Designing an antibody Fv against GEO12050p1

How can antibody loops grip a surface where greasy and aromatic side chains lie among acids and bases? They must cover the nonpolar patches while finding partners for the charges they bury. Here that surface belongs to GEO12050p1, from the melanogaster group, possibly a single domain of the protein.

Target: MSAFKIAYACRYCGNIVSYKSAKVNETPYDLLLSRTFNLIQEDRIRETNGERFQNLHCSKCRMELGLLCLQSERNVQLKGLSLLEKVHLVVYDSYEVPFEMASLRD

Starting binder: VH: EVQLVESGGGLVQPDGSLRLSCAVSGYSSTEPLWINWIRQTPGKGLEWVASVVGSSKTYYNPSVKGRITISRDGSKNTFYLQMNSLRAEDTAVYYCAKLRYRPTGYGFDVWGQGTLVTVSS VL: DIQLTQSPSSLSASVGDRVTITCRASKSLSTFLYDALNWYQQKPGRAPKLLIYAASTLQSGVPSRFSGSGSGTHFTLTISSLQPEDFATYYCQQIYDDIVTFGQGTKVEIK

Computed backbone of the complex, before any changes:
Amino acid sequence: MSAFKIAYACRYCGNIVSYKSAKVNETPYDLLLSRTFNLIQEDRIRETNGERFQNLHCSKCRMELGLLCLQSERNVQLKGLSLLEKVHLVVYDSYEVPFEMASLRD
Amino acid sequence: EVQLVESGGGLVQPDGSLRLSCAVSGYSSTEPLWINWIRQTPGKGLEWVASVVGSSKTYYNPSVKGRITISRDGSKNTFYLQMNSLRAEDTAVYYCAKLRYRPTGYGFDVWGQGTLVTVSS
Amino acid sequence: DIQLTQSPSSLSASVGDRVTITCRASKSLSTFLYDALNWYQQKPGRAPKLLIYAASTLQSGVPSRFSGSGSGTHFTLTISSLQPEDFATYYCQQIYDDIVTFGQGTKVEIK
């Protein structure tokens, strides 16, 4: 049964910010997520060359965890999605304590 | 505005030990730092040595694993490279560098001035 | 490890010339977000300076005469009109995964 809920949490304070079920895509460094929570969008919009992003901060400890894509001409599929950096996250199993994200190559 | 300053280089005997320091300033307290050590020899060019993100996740070049440890002083934003069992091939200029994340890629956007380590024979 | 091979190893050029340097990777550096290939400039006695990241994105403060192109395993750095301050060594660098490697460098000399 795949009903186990795998959560992504802030490595720095344990605040849960998304779930594996929200993963759209990934790179060795990044998670592309369709849904996130317990994040604060920085008011400043970072804008360059048709790319518009806002920093996302953990709502509890305020550490930067990634970016919200407002617009991307290079990657139109990113609009409205969040990119979180794997190195700033830990994984909760629904029955276990948090553990480090697997190798970037996993 | 982020600045990195290396120190601790010098002359050391083979099989000796040396600890390099990287002092980081000009950063936001909410910015997680991803600090790397990169070394350079005249004949071999640039070689990535190790990295640490935050205070605990570390990565090492296989060529130095077991002899070199990267760490961070949690009360100050000073990062260390502990080098043991030094060999002539470890003679290099050692740089610390900050890795920048953006959705369009990663790069070392801030570097220190470098510190020279010489392993004499 | 992913090996990077630059070509040429060195070149001589005059101010105003168009200079092209290539970098070939032993495996594809492409992701759904970017190609994980960077370019650095280094002058003697100085630390490297980031010029291009994600194959083609110009770092802030870098002159527009520098450009990067390519994808997958073949990448190019171009200087459209060489200036006196551009005589330096150029390195490509991959950051596809948790092991970082650099090309061997390309020295650009005046002549």

H: and L: mark the binder's heavy and light chains, and target residues carry no prefix. Numbering is sequential along each chain. All structures, and all verdicts on binding, are computed rather than measured.

1. Problem: Only predicted gains in binding make the cut. Does H:Y101E qualify? Solution: It doesn't; predicted binding goes down. In CDR-H3, the tyrosine lies against D30, L67 and E85. Glutamate gives up that packing and, although it hydrogen-bonds to H88, brings negative charge near E85, probably an unfavorable trade.

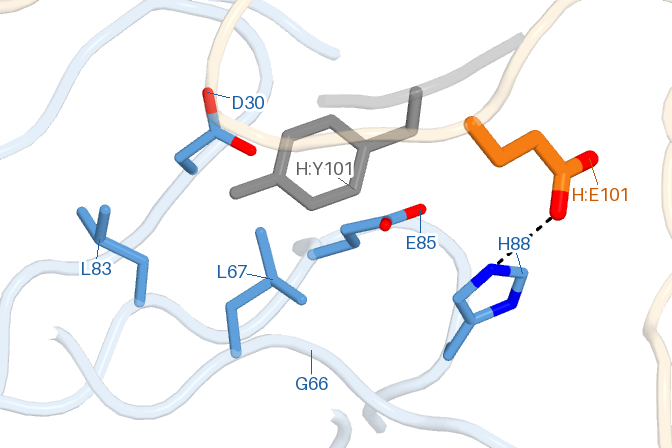
H:Y101E near D30, L67, E85 and H88, with the old side chain gray, the new one orange and target residues blue. Only one of the repeated predictions is pictured each time, with dashes for its possible hydrogen bonds; the text follows the consensus of the predictions, so the two can differ.

2. Problem: Assess whether H:Y101H damages binding. Solution: It doesn't; modelled binding improves, and this becomes the running best. Histidine also gives up the tyrosine's packing, but hydrogen-bonds to E85. A compact ring that can donate a hydrogen bond plausibly suits this acidic neighborhood.

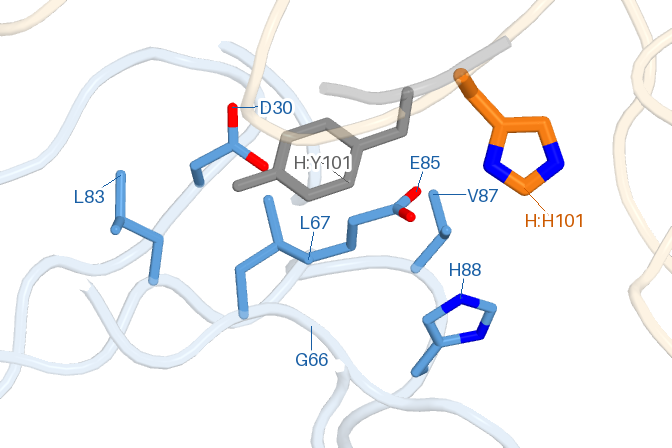
H:Y101H with D30, L67 and E85.

3. Problem: Does the variant with H:Y106F and L:D98Y retain less affinity than the running best? Solution: Yes, far less is predicted. In CDR-H3, phenylalanine keeps Y29 but lacks the hydroxyl that bonds to D30. In CDR-L3, tyrosine trades L104 packing and an R105 salt bridge for contacts with P28, Y29 and V87. The binder also repositions, and neither edit can be blamed alone.

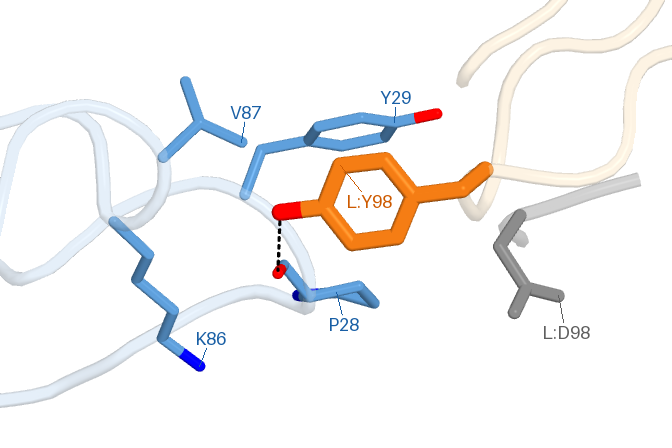
L:D98Y near P28, Y29 and V87, with the old binder overlaid on the new pose.

4. Problem: Classify H:H101S with L:S30R: enhancing, neutral or detrimental? Solution: Strongly detrimental, by prediction. Serine keeps the E85 hydrogen bond, while the CDR-L1 arginine grazes R74, where its predecessor had no lasting contact. Losing the ring or bringing positive charges together could each be responsible.

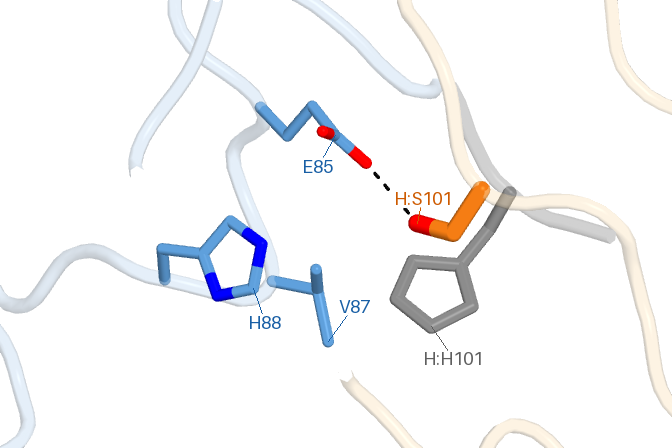
H:H101S beside E85, V87 and H88.

5. Problem: Is H:G54Y with H:Y59N predicted to improve on the running best? Solution: Yes, and both CDR-H2 edits carry forward. Where glycine made no lasting contact, tyrosine rests against R11, Y12 and V87, hydrogen-bonding to Y12 and the V87 backbone. Asparagine gives up H:Y59's bond to S103 and packing on L104. The new contacts look helpful, but the pair shares the credit.

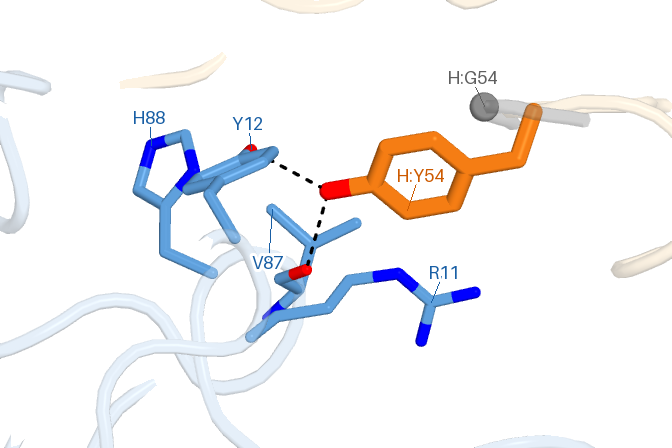
H:G54Y with R11, Y12 and V87.

6. Problem: Does L:F32M qualify as a gain? Solution: It doesn't; computed binding is flat, so phenylalanine stays. Its CDR-L1 ring touches N25, E26, T27, L32 and L83. Methionine keeps N25 and L32 and adds L78, while neighboring L:L33 gains contacts. A flexible hydrophobic side chain apparently serves too.

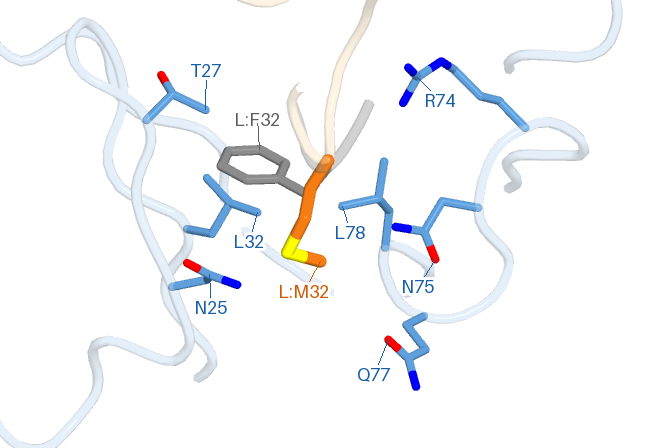
L:F32M among N25, T27, L32 and L78.

7. Problem: Assess whether L:L33P with L:D97E damages binding. Solution: It does; predicted binding suffers badly. Proline keeps L78 and meets N75, but loses F53 and the backbone bond to R74. In CDR-L3, glutamate touches R105, but the backbone bond to Y29 disappears. The binder shifts, and either loop's lost anchoring may contribute.

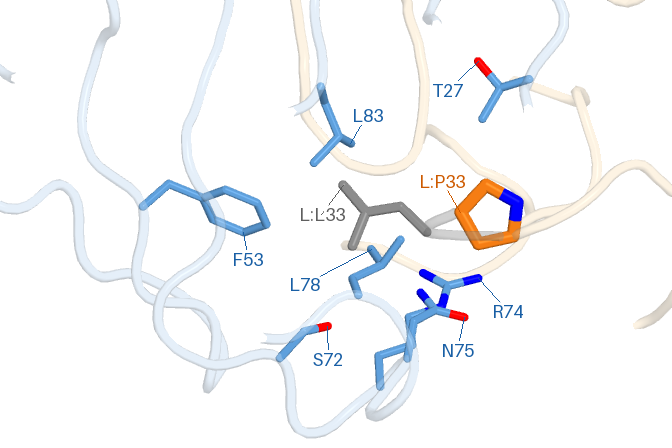
L:L33P near F53, R74, N75 and L78.

8. Problem: Does L:T57S retain less affinity than the running best? Solution: No, about the same is expected, and threonine stays. This CDR-L2 residue only brushes N49, and serine makes no lasting contact, so there seems little to lose.

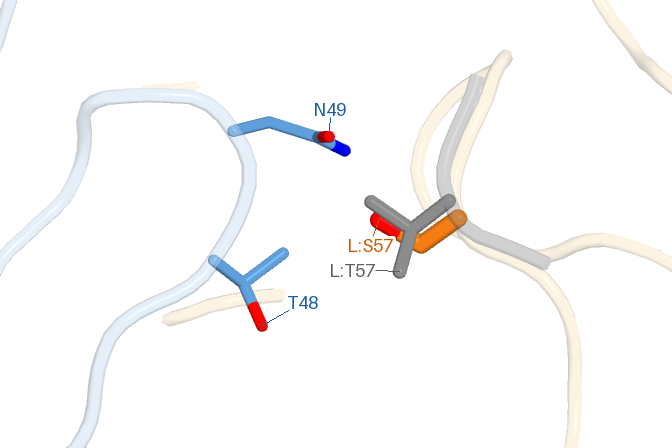
L:T57S near T48 and N49.

9. Problem: Classify L:D35E: enhancing, neutral or detrimental? Solution: Neutral in the model, so aspartate stays. Both acids form a salt bridge from CDR-L1 to R74, suggesting that the extra length is tolerated while the charge pairing survives.

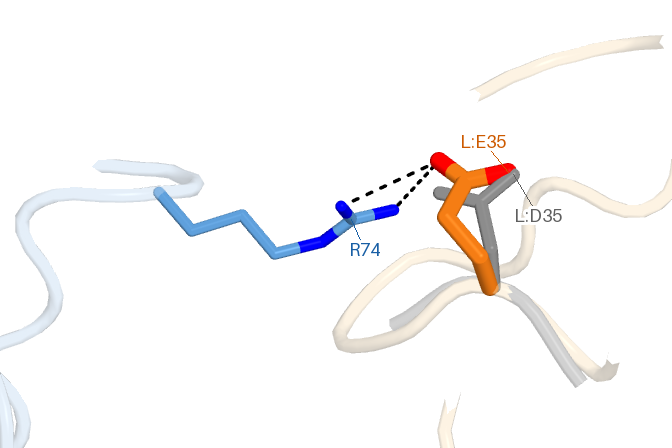
L:D35E with R74.

10. Problem: Is H:Y54G with H:T104S predicted to be an improvement? Solution: No, a large step backward. Glycine loses the tyrosine's packing and hydrogen bonds, merely skimming R11. In CDR-H3, serine lacks threonine's methyl group and leaves F53, only grazing R46 and L67. Either loss could matter.

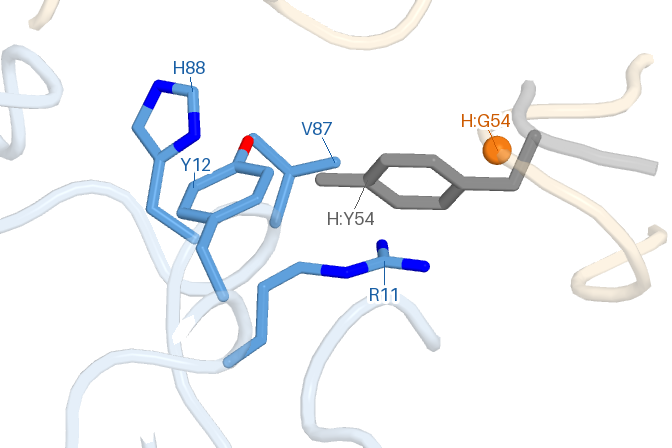
H:Y54G near R11, Y12 and V87.

11. Problem: Does H:Y106V make the cut? Solution: It doesn't; predicted binding goes down. Valine still touches Y29 but no longer packs against or bonds to D30. Phenylalanine lost the same contacts in round 3, suggesting that tyrosine's reach and hydroxyl matter here.

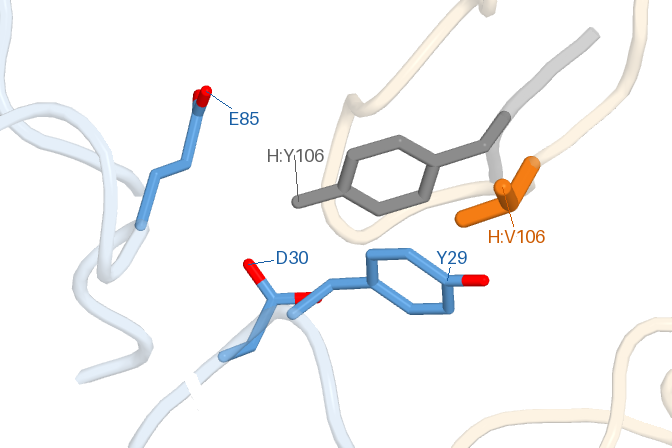
H:Y106V with Y29 and D30.

12. Problem: Assess whether H:Y54I damages binding. Solution: It doesn't; modelled binding is stable, though tyrosine stays. Isoleucine keeps none of the steady contacts with R11, Y12 and V87, so the contacts don't explain this result. It cautions against crediting them for round 5 or blaming their loss for round 10.

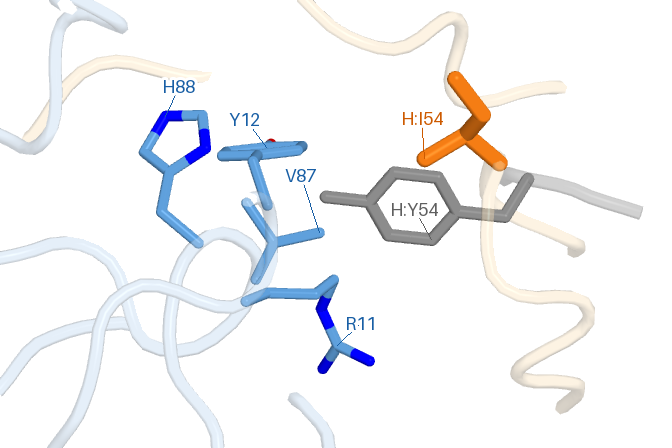
H:Y54I near R11, Y12 and V87.

13. Problem: Does H:P103F with L:Y34G retain less affinity than the running best? Solution: Yes, much less is predicted. The CDR-H3 proline sits against L67, L83 and E85. Phenylalanine leaves E85 and spreads toward E51, F53, C69, S72 and L78, while glycine removes light CDR-L1 contacts with D30 and R74. The binder moves, perhaps through crowding or loosened loops, and the edits' effects cannot be separated.

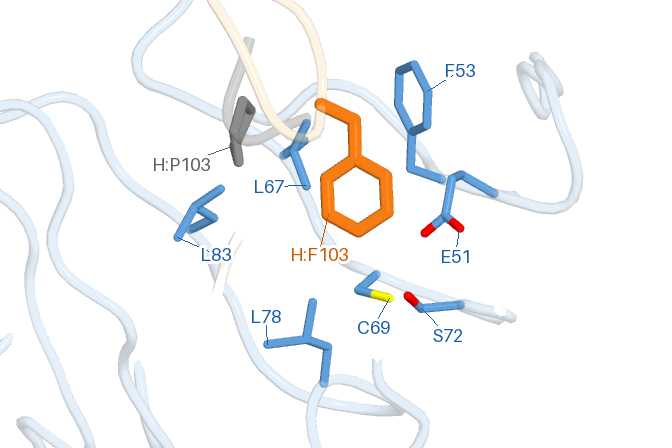
H:P103F among F53, L67, L78 and L83, with the old binder overlaid on the new pose.

14. Problem: Classify H:T104P: enhancing, neutral or detrimental? Solution: Strongly detrimental, as computed. Both residues touch F53, so that contact offers no explanation. Elsewhere, L:L33 loses L78 and L:D97 loses its backbone bond to Y29. A second consecutive proline may force CDR-H3 into a less suitable shape.

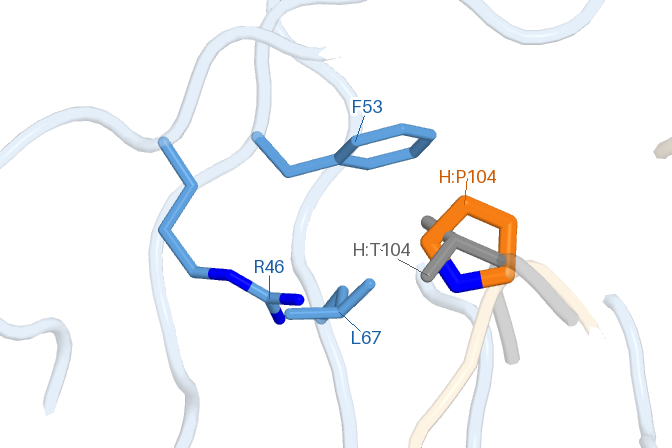
H:T104P near R46, F53 and L67.

15. Problem: Is L:S56L with L:D98E predicted to improve on the running best? Solution: Yes, an improvement, and both edits are kept. In CDR-L2, serine brushes N49 and leucine makes no lasting contact. In CDR-L3, aspartate by now only grazes Y29, whereas glutamate reaches L104 and R105. Its length plausibly helps, though it is never tested alone.

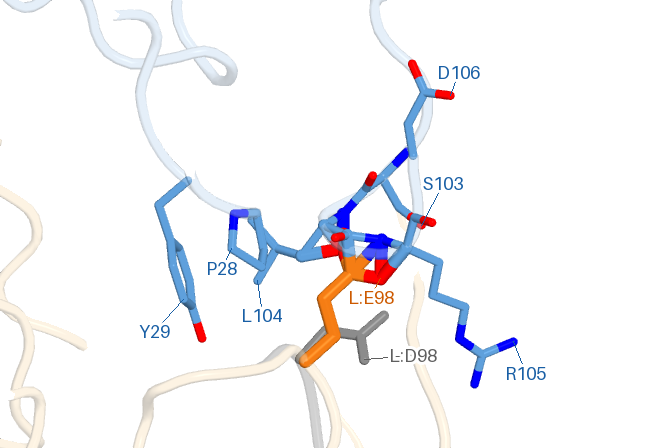
L:D98E with Y29, L104 and R105.

The overall best carries H:G54Y, H:Y59N, H:Y101H, L:S56L and L:D98E. It is predicted to bind far better than the start, with a confidently modelled interface.

Final binder: VH: EVQLVESGGGLVQPDGSLRLSCAVSGYSSTEPLWINWIRQTPGKGLEWVASVVYSSKTNYNPSVKGRITISRDGSKNTFYLQMNSLRAEDTAVYYCAKLRHRPTGYGFDVWGQGTLVTVSS VL: DIQLTQSPSSLSASVGDRVTITCRASKSLSTFLYDALNWYQQKPGRAPKLLIYAALTLQSGVPSRFSGSGSGTHFTLTISSLQPEDFATYYCQQIYDEIVTFGQGTKVEIK

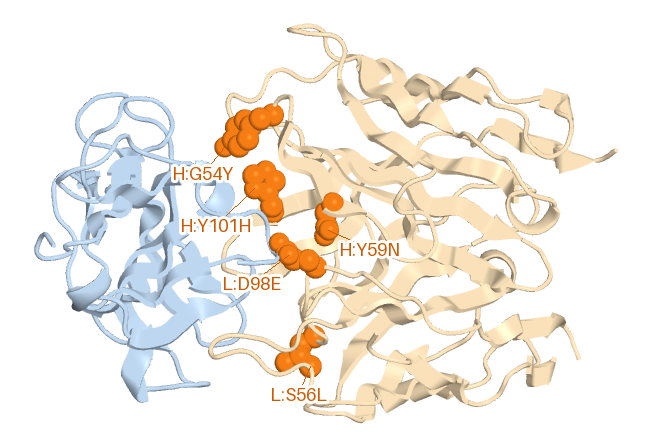
The final complex, with the target pale blue, the binder pale orange and side chains that differ from the start as orange spheres.

What does this target want? The predictions favor a CDR-H3 that offers hydrogen bonds to its acids: histidine at H:101 for E85, and tyrosine at H:106 for D30 and packing on Y29. Between them, they favor keeping H:P103 against L67 and L83, and H:T104 against F53.

In the light chain, they favor phenylalanine or methionine at L:32, either acid at L:35 for R74 and, on paired evidence only, leucine at L:33, aspartate at L:97 and glutamate at L:98. H:54 accepts tyrosine or isoleucine, and L:57 threonine or serine.

They disfavor an acid at H:101, losing the tyrosine at H:106, and proline at H:104. New prolines and glycines appear only in variants predicted to be much weaker, though mostly alongside another edit.